# Fitting a nanobody to a FeoC domain protein

A surface that mixes charges, nonpolar patches and exposed backbone poses a chemical problem: how can a binder cover it without stranding polar groups away from water? Here that surface belongs to an HTH-type FeoC domain-containing transcriptional regulator from Sutterella sp. AM11-39. All structures and binding effects are computed rather than measured, and may be mistaken.

Target: MSLLMDIQDYLRRYGTATQPELAQQFRTTFEMVEMVAETLRTKGKVRFTKVLPACASGACSGSCAQTPKHDEGKRVPVRVYEWIGTKP

Starting nanobody: QVQLVESGGGSAQPGGSLRLSCAVSGSGFTVFTSGWFRQAPGKQRELVARINLQTGHINYADSVKGRFTISRDNGWNTVYLQSNSLKPEDSAVYYCNVRVLYAGSVGMTDYWGQGTQVTVSS

The predicted pose of the binder on its target:
């Protein structure tokens, strides 16, 4: 079945997923995931943001979306996709 | 690590209400989504309601729209499902699901509650 349908169904079910997660889940590349996600984004079904995965432990009340000033040089922002379509 | 505490299940009459809760605690992670799935005997587990805690975006299954409301307690990492106008077809085991991203990780991890029975008498 097409990668587009697989990624769409996954995001519909779980609501969010990272780019590396989708690449691993469907045994494909970051580039392929990005191409599919862009197709879904232009259709208004998906949006994305970049998140640094270095949320400080114990300091977050379940949200660490804003940790922009921490420059470790070694951490790369992770692209997170969100399902925004009308049906889950 | 992630700790989930589910509560609020039980029995109701048709037209009644139940409030389910799912409390998430621990450190070293960000919760991106929290929500509820349900599974009736002989059926596949289906999404009931989901909230993205980073954006506030909410999805409901068509079968519960207008009757169920998902919400969160900003002071605690607790998500509630207010289940009103209950019908016998709402009877199922309800599972809390959270998706988290650990510090230093690039992929999200699912955690599931043990499930709580909701029974609406016919």

Numbering runs sequentially along each chain, without an antibody scheme. Mutated residues are always the binder's, and the partners they touch are the target's. Each trial modifies the reference, the best design so far.

## Trial 1: Ser27Ala/Thr30Ser/Ser105Pro

Ser27 and Thr30 in CDR1 graze target Ser57 and Cys55, while Ser105 in CDR3 brushes Pro53. For these mutations, the model expects binding to fall. No reliable pose emerges, which such faint original contacts do not explain.

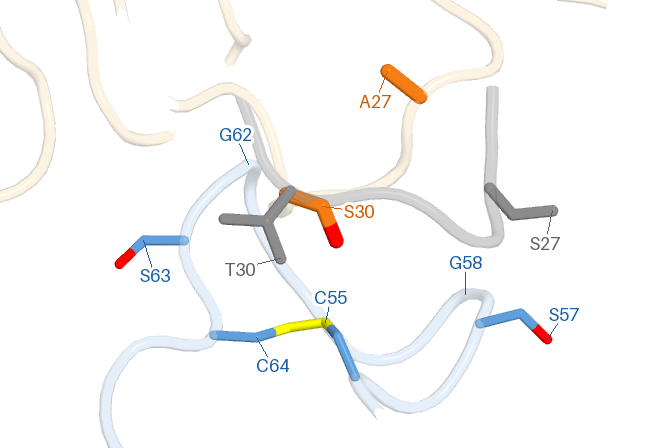
Thr30Ser and Ser27Ala overlaid on the reference pose near target Cys55 and Ser57, with old side chains gray, new ones orange and target residues blue. These views use one predicted model apiece and draw its polar contacts as dashes; the description keeps to bonds found in a majority of the models.

## Trial 2: Thr30Ile/Val106Ile/Gly107Ile

Thr30 grazes target Cys55. In CDR3, Val106 lies against Pro20 and Val78, its backbone bonded to Thr18, while Gly107 skims Thr18 and Glu21. For this variant, the predicted strength of binding grows, making it the reference.

Ile30 packs against Cys55 and Ala56, Ile106 keeps valine's contacts, and Ile107 reaches Pro20, Glu21 and Gln24. Added nonpolar bulk probably fills loose spaces, though no mutation can be credited alone.

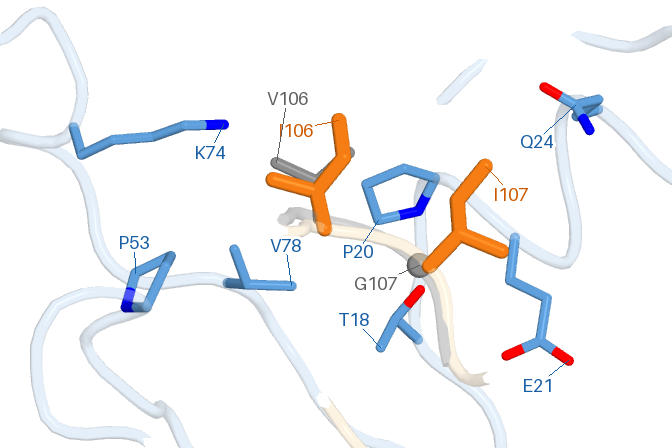
Val106Ile and Gly107Ile near target Thr18, Pro20, Glu21, Gln24 and Val78.

## Trial 3: Ile30Thr/Phe32Arg/Leu53Ser

In CDR1, Ile30 covers target Cys55 and Ala56, and Phe32 covers Val51 and Val80. Leu53 in CDR2 has no stable partner. This variant is thought to leave the binder about as able to bind, so the reference stays.

Thr30 hydrogen-bonds to the Ala56 backbone and Arg32 forms a salt bridge with Glu82, possibly offsetting the lost packing.

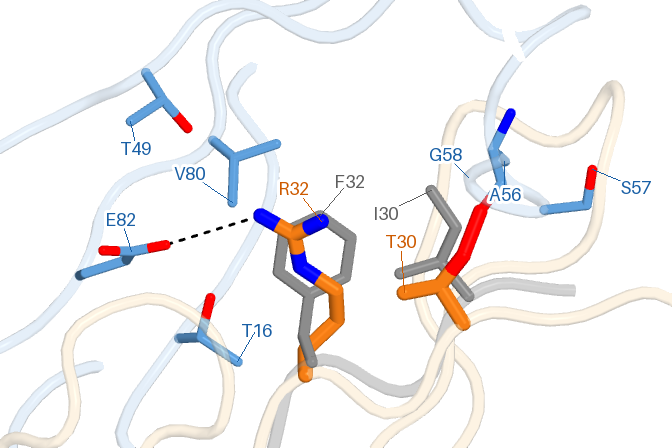
Ile30Thr and Phe32Arg near target Ala56, Val80 and Glu82.

## Trial 4: Asn59Arg/Arg99Ser/Tyr102Val

Asn59 in CDR2 rests on target Pro88. In CDR3, Arg99 lies against Tyr14, bonds to the Thr16 backbone and pairs with Glu21, while Tyr102 skims Pro53 and Ala56. Once these mutations are made, the binder is predicted to bind far more loosely.

The model cannot place it confidently. Losing Arg99 is the likeliest cause, since serine has neither its reach nor its charge.

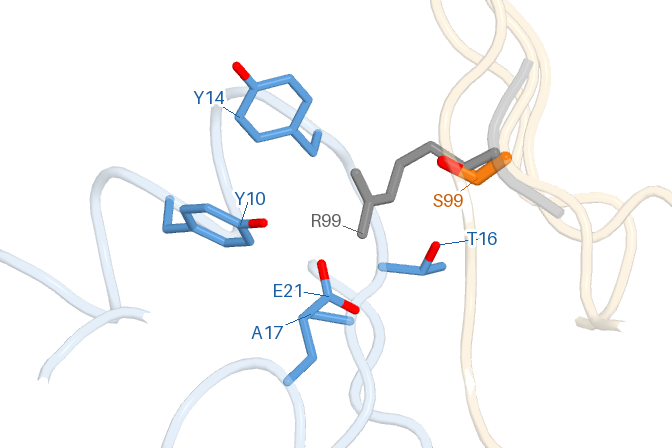
Arg99Ser overlaid on the reference pose near target Tyr14, Thr16 and Glu21.

## Trial 5: Ile30Thr/Thr33Leu/Met108Leu

Ile30 touches target Cys55 and Ala56, and Thr33 in CDR1 touches Thr16. Met108 in CDR3 spans Thr16, Thr18 and Val80, its backbone bonded to Glu21. The model expects binding to fall sharply.

With no dependable pose, the cause is unclear. Ile30Thr was tolerated in trial 3, so the combination may matter.

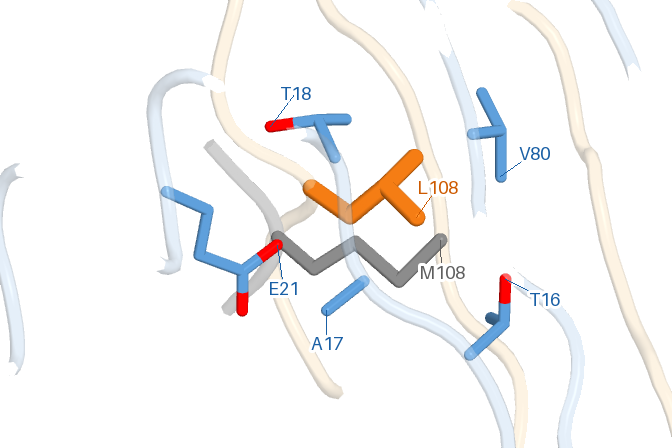
Met108Leu near target Thr16, Thr18, Glu21 and Val80.

## Trial 6: Ile30His/His57Gln/Asn59Leu

Ile30 sits on target Cys55 and Ala56, while in CDR2 His57 meets Ile84 and Asn59 meets Pro88. The predicted strength of binding shrinks.

Leu59 retains Pro88, but His30 has no lasting partner and Gln57 only grazes Trp83 and Ile84. Binder Thr55 also loses its hydrogen bond to Glu82. Weaker contact at both loops may account for the decline.

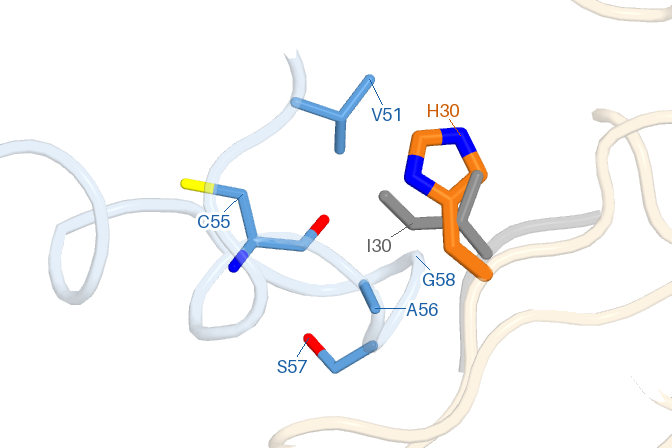
Ile30His near target Cys55, Ala56 and Ser57.

## Trial 7: Ile30Lys/Leu101Val/Ile107Leu

Ile30 contacts target Cys55 and Ala56. In CDR3, Leu101 brushes Val51 and Ala56, and Ile107 lies along Pro20, Glu21 and Gln24. This variant is thought to leave the binder much less able to bind.

Its placement is uncertain. Lysine's charge may suit the nonpolar patch poorly, but either CDR3 change could contribute.

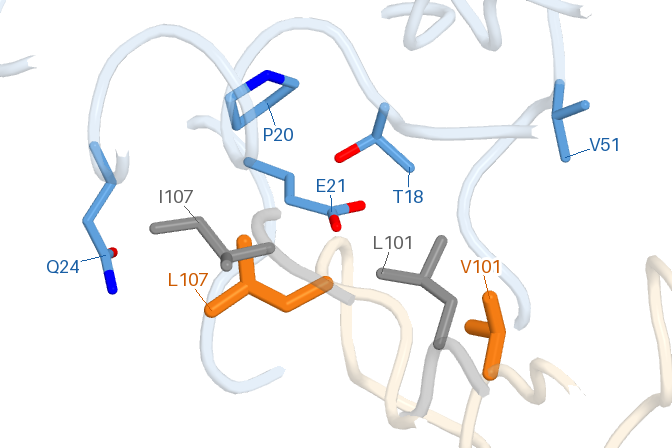
Ile107Leu and Leu101Val near target Pro20, Glu21, Gln24 and Val51.

## Trial 8: Asn52Leu/Gln54Asn/Met108Leu

In CDR2, Asn52 hydrogen-bonds to target Glu82 and Gln54 has no regular partner. Met108 spans Thr16, Thr18 and Val80. Once these mutations are made, the binder is expected to bind more tightly, and this becomes the reference.

Leu52 packs against Gly15 and Glu82. Asn54 touches Thr49 and bonds to Glu82 through both backbone and side chain, apparently taking over the polar role. Leu108 covers Thr16, Ala17 and Thr18 and keeps the backbone bond to Glu21, so Met108Leu alone is unlikely to explain trial 5.

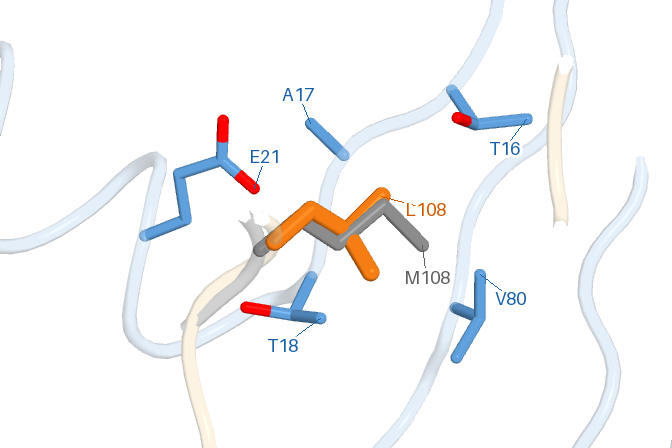
Met108Leu beside target Thr16, Ala17, Thr18 and Glu21.

## Trial 9: Ile30Val/Phe32Leu/Ala103Val

Ile30 meets target Cys55 and Ala56, Phe32 covers Thr16, Val51 and Val80, and Ala103 in CDR3 touches Ala56. The model expects binding to fall.

Val30 makes only glancing contacts, Leu32 loses Thr16, and Val103 shifts to Pro53 and Ala54. The backbone bond from binder Phe29 to Ala56 also disappears, suggesting that CDR1 sits less snugly.

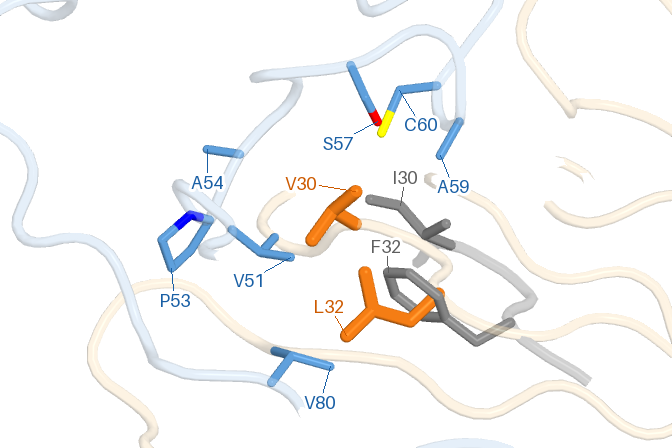
Ile30Val and Phe32Leu near target Val51, Pro53 and Val80.

## Trial 10: Ile30Leu/Ser105Leu/Leu108Tyr

Ile30 rests on target Cys55 and Ala56, Ser105 skims Pro53, and Leu108 covers Thr16 through Thr18. The computed strength of binding shrinks greatly.

No convincing pose results. Tyrosine's rigid ring may crowd a space that accepts methionine or leucine, although its effect is not isolated.

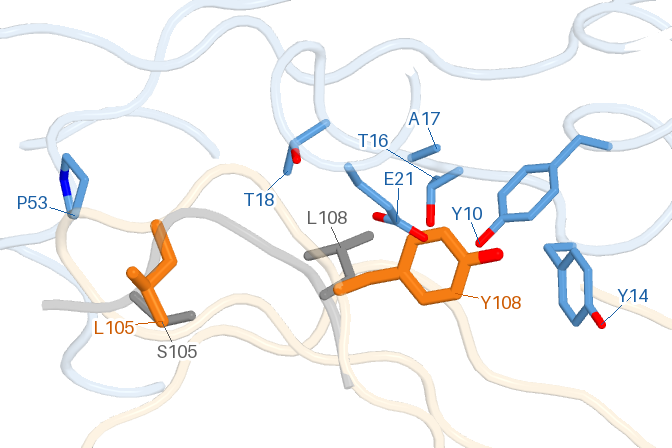
Leu108Tyr and Ser105Leu overlaid on the reference pose near target Thr16, Ala17, Thr18 and Pro53.

## Trial 11: Thr33Asn/His57Trp/Asn59Val

Thr33 hydrogen-bonds to target Thr16. His57 and Asn59 touch Ile84 and Pro88 respectively, and both bond to the Gly85 backbone. This variant is thought to leave the binder less able to bind.

Asn33 bonds to the Tyr14 backbone instead, Trp57 packs against Ile84 and bonds to its backbone, and Val59 keeps Pro88. Losing the Gly85 bonds, along with binder Asn54's backbone bond to Glu82, may outweigh these replacements.

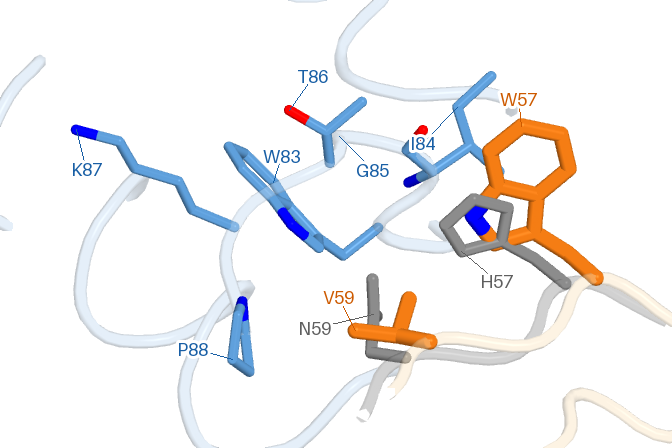
His57Trp and Asn59Val near target Ile84, Gly85 and Pro88.

## Trial 12: Thr33Leu/Leu53Ser/Thr55Ser

Thr33 bonds to target Thr16, and Leu53 grazes Glu82. Thr55 in CDR2 touches Arg47, Glu82 and Ile84 and hydrogen-bonds to Glu82. With these mutations, the binder is predicted to bind more tightly, giving a new reference.

Leu33 packs against Gly15 and Thr16, Ser53 still only grazes Glu82, and Ser55 preserves the Glu82 bonds and Arg47 contact. Leucine covering the surface left open by glycine is a plausible gain, though trial 5 suggests that context matters.

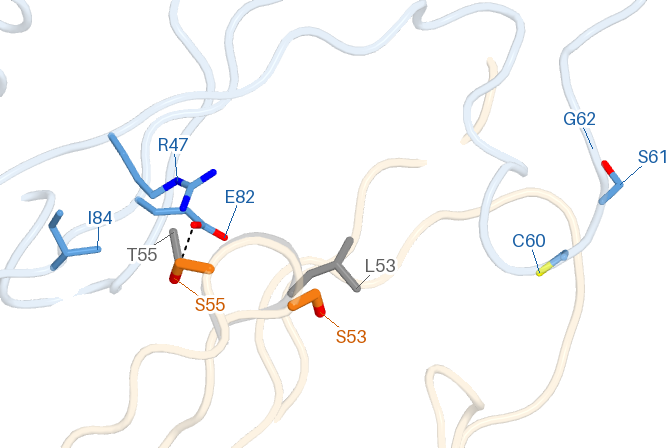
Thr55Ser and Leu53Ser near target Arg47, Glu82 and Ile84.

## Trial 13: Ser27Ala/Arg50Tyr/Ser53Asn

Ser27 has no steady partner and Ser53 brushes target Glu82. Arg50 in CDR2 bonds to the Arg12 and Arg13 backbones and touches Pro88. The model expects binding to fall steeply.

Ala27 and Asn53 make no lasting contact. Tyr50 packs against Arg12 and Gly15 and keeps the Arg12 bond, but loses Arg13. Its hydroxyl probably cannot replace arginine's spread of hydrogen-bond donors.

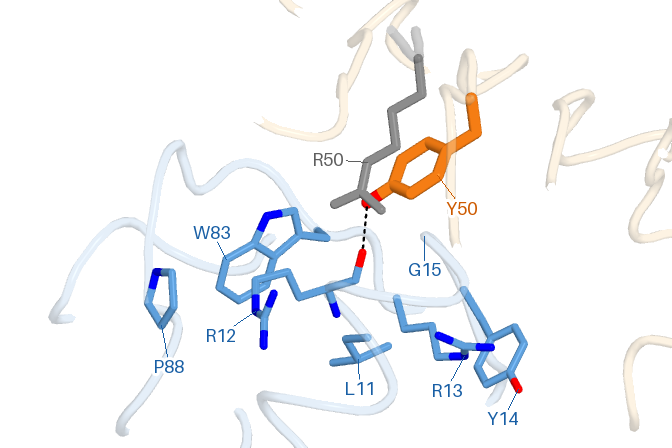
Arg50Tyr near target Arg12, Arg13, Gly15 and Pro88.

## Trial 14: Gly26Pro/Leu101Phe/Ser105His

Gly26 in CDR1 has no stable partner, Leu101 skims target Val51 and Ala56, and Ser105 skims Pro53. The predicted strength of binding shrinks markedly.

Phe101 gains packing against Pro53, Ala56 and Val78, while Pro26 and His105 find no partners. Binder Phe29 loses its backbone bond to Ala56, perhaps because proline reshapes CDR1. The contacts scarcely explain so large a drop.

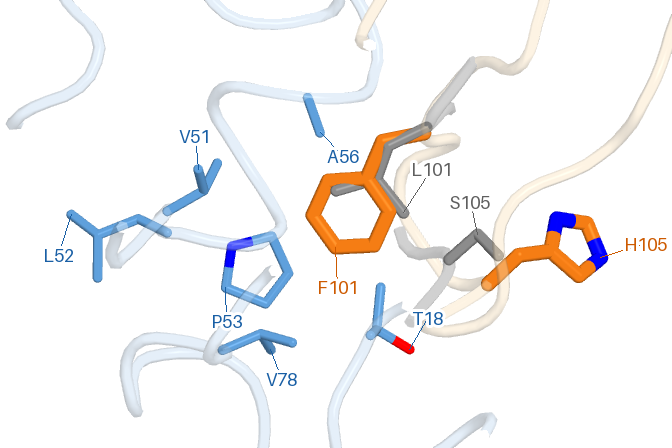
Leu101Phe and Ser105His near target Pro53, Ala56 and Val78.

## Trial 15: Phe32Leu/Leu33Val/Leu52Thr

Phe32 covers target Val51 and Val80, Leu33 covers Gly15 and Thr16, and Leu52 meets Gly15 and Glu82. This variant is thought to leave the binder far less able to bind.

Leu32 loses Val51, and Val33 and Thr52 both lose Gly15, although Thr52 bonds to Glu82. Binder Leu108's backbone bond to Glu21 also goes. Shrinking these side chains together probably leaves the interface underfilled.

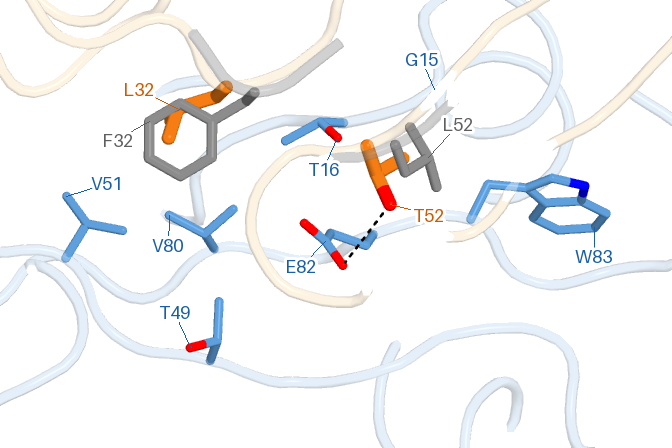
Phe32Leu and Leu52Thr near target Gly15, Val51, Val80 and Glu82.

## Trial 16: Phe29Ser/Ser53Gln/Tyr102Trp

Phe29 in CDR1 bonds backbone to backbone with target Ala56, Ser53 grazes Glu82, and Tyr102 skims Pro53 and Ala56. Once mutated, the binder is expected to bind much more loosely.

Ser29 and Gln53 lack steady contacts. Trp102 packs against Cys55 and Ala56 while binder Ile30 loses Ala56. The larger ring may displace CDR1, or Phe29 may have supported that loop's shape.

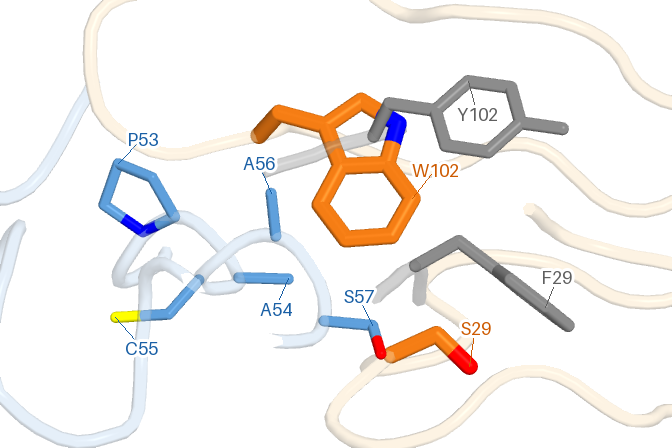
Tyr102Trp and Phe29Ser near target Pro53, Cys55 and Ala56.

## What this target wants from a binder

The best design comes from trial 12 and carries the mutations of trials 2, 8 and 12. It has a confidently modelled interface and is predicted to bind far better than the start.

Final nanobody: QVQLVESGGGSAQPGGSLRLSCAVSGSGFIVFLSGWFRQAPGKQRELVARILSNSGHINYADSVKGRFTISRDNGWNTVYLQSNSLKPEDSAVYYCNVRVLYAGSIILTDYWGQGTQVTVSS

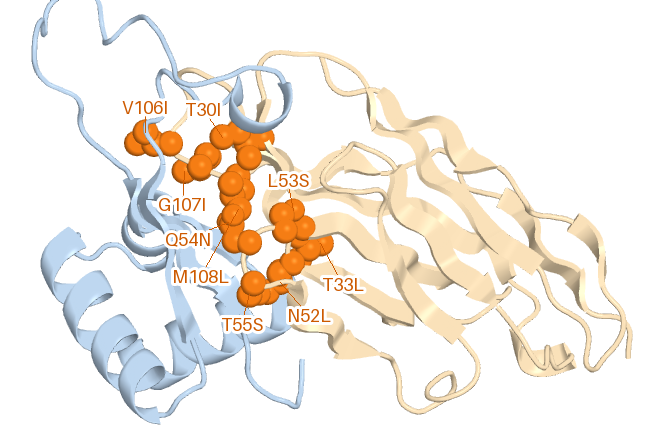
The final complex, with the target pale blue, the binder pale orange and side chains that differ from the start as orange spheres.

The predictions favor keeping the binder's polar anchors: Arg50 against the backbone of target Arg12 and Arg13, Arg99 against Thr16 and Glu21, and His57 against Ile84 and Gly85. Target Glu82 suits small hydrogen-bonding partners such as binder Asn54 and Ser55. Backbone bonds from binder Phe29, Gly104, Ile106 and Leu108 reach Ala56, Pro53, Thr18 and Glu21 respectively.

Around these anchors, the predictions favor nonpolar side chains of fitting size: Ile30 on target Ala56, Leu33 and Leu52 over Gly15, Ile106 and Ile107 around Pro20 and Glu21, and Leu108 along Thr16 through Thr18. Phe32 suits Val51 and Val80, although a variant with arginine there holds its predicted binding by what may be a trade for Glu82.

They disfavor replacing the anchoring arginines, shrinking binder positions 32, 33 and 52 together, and putting larger rings at 101, 102 or 108. Because every trial combines mutations, each of these preferences remains an inference.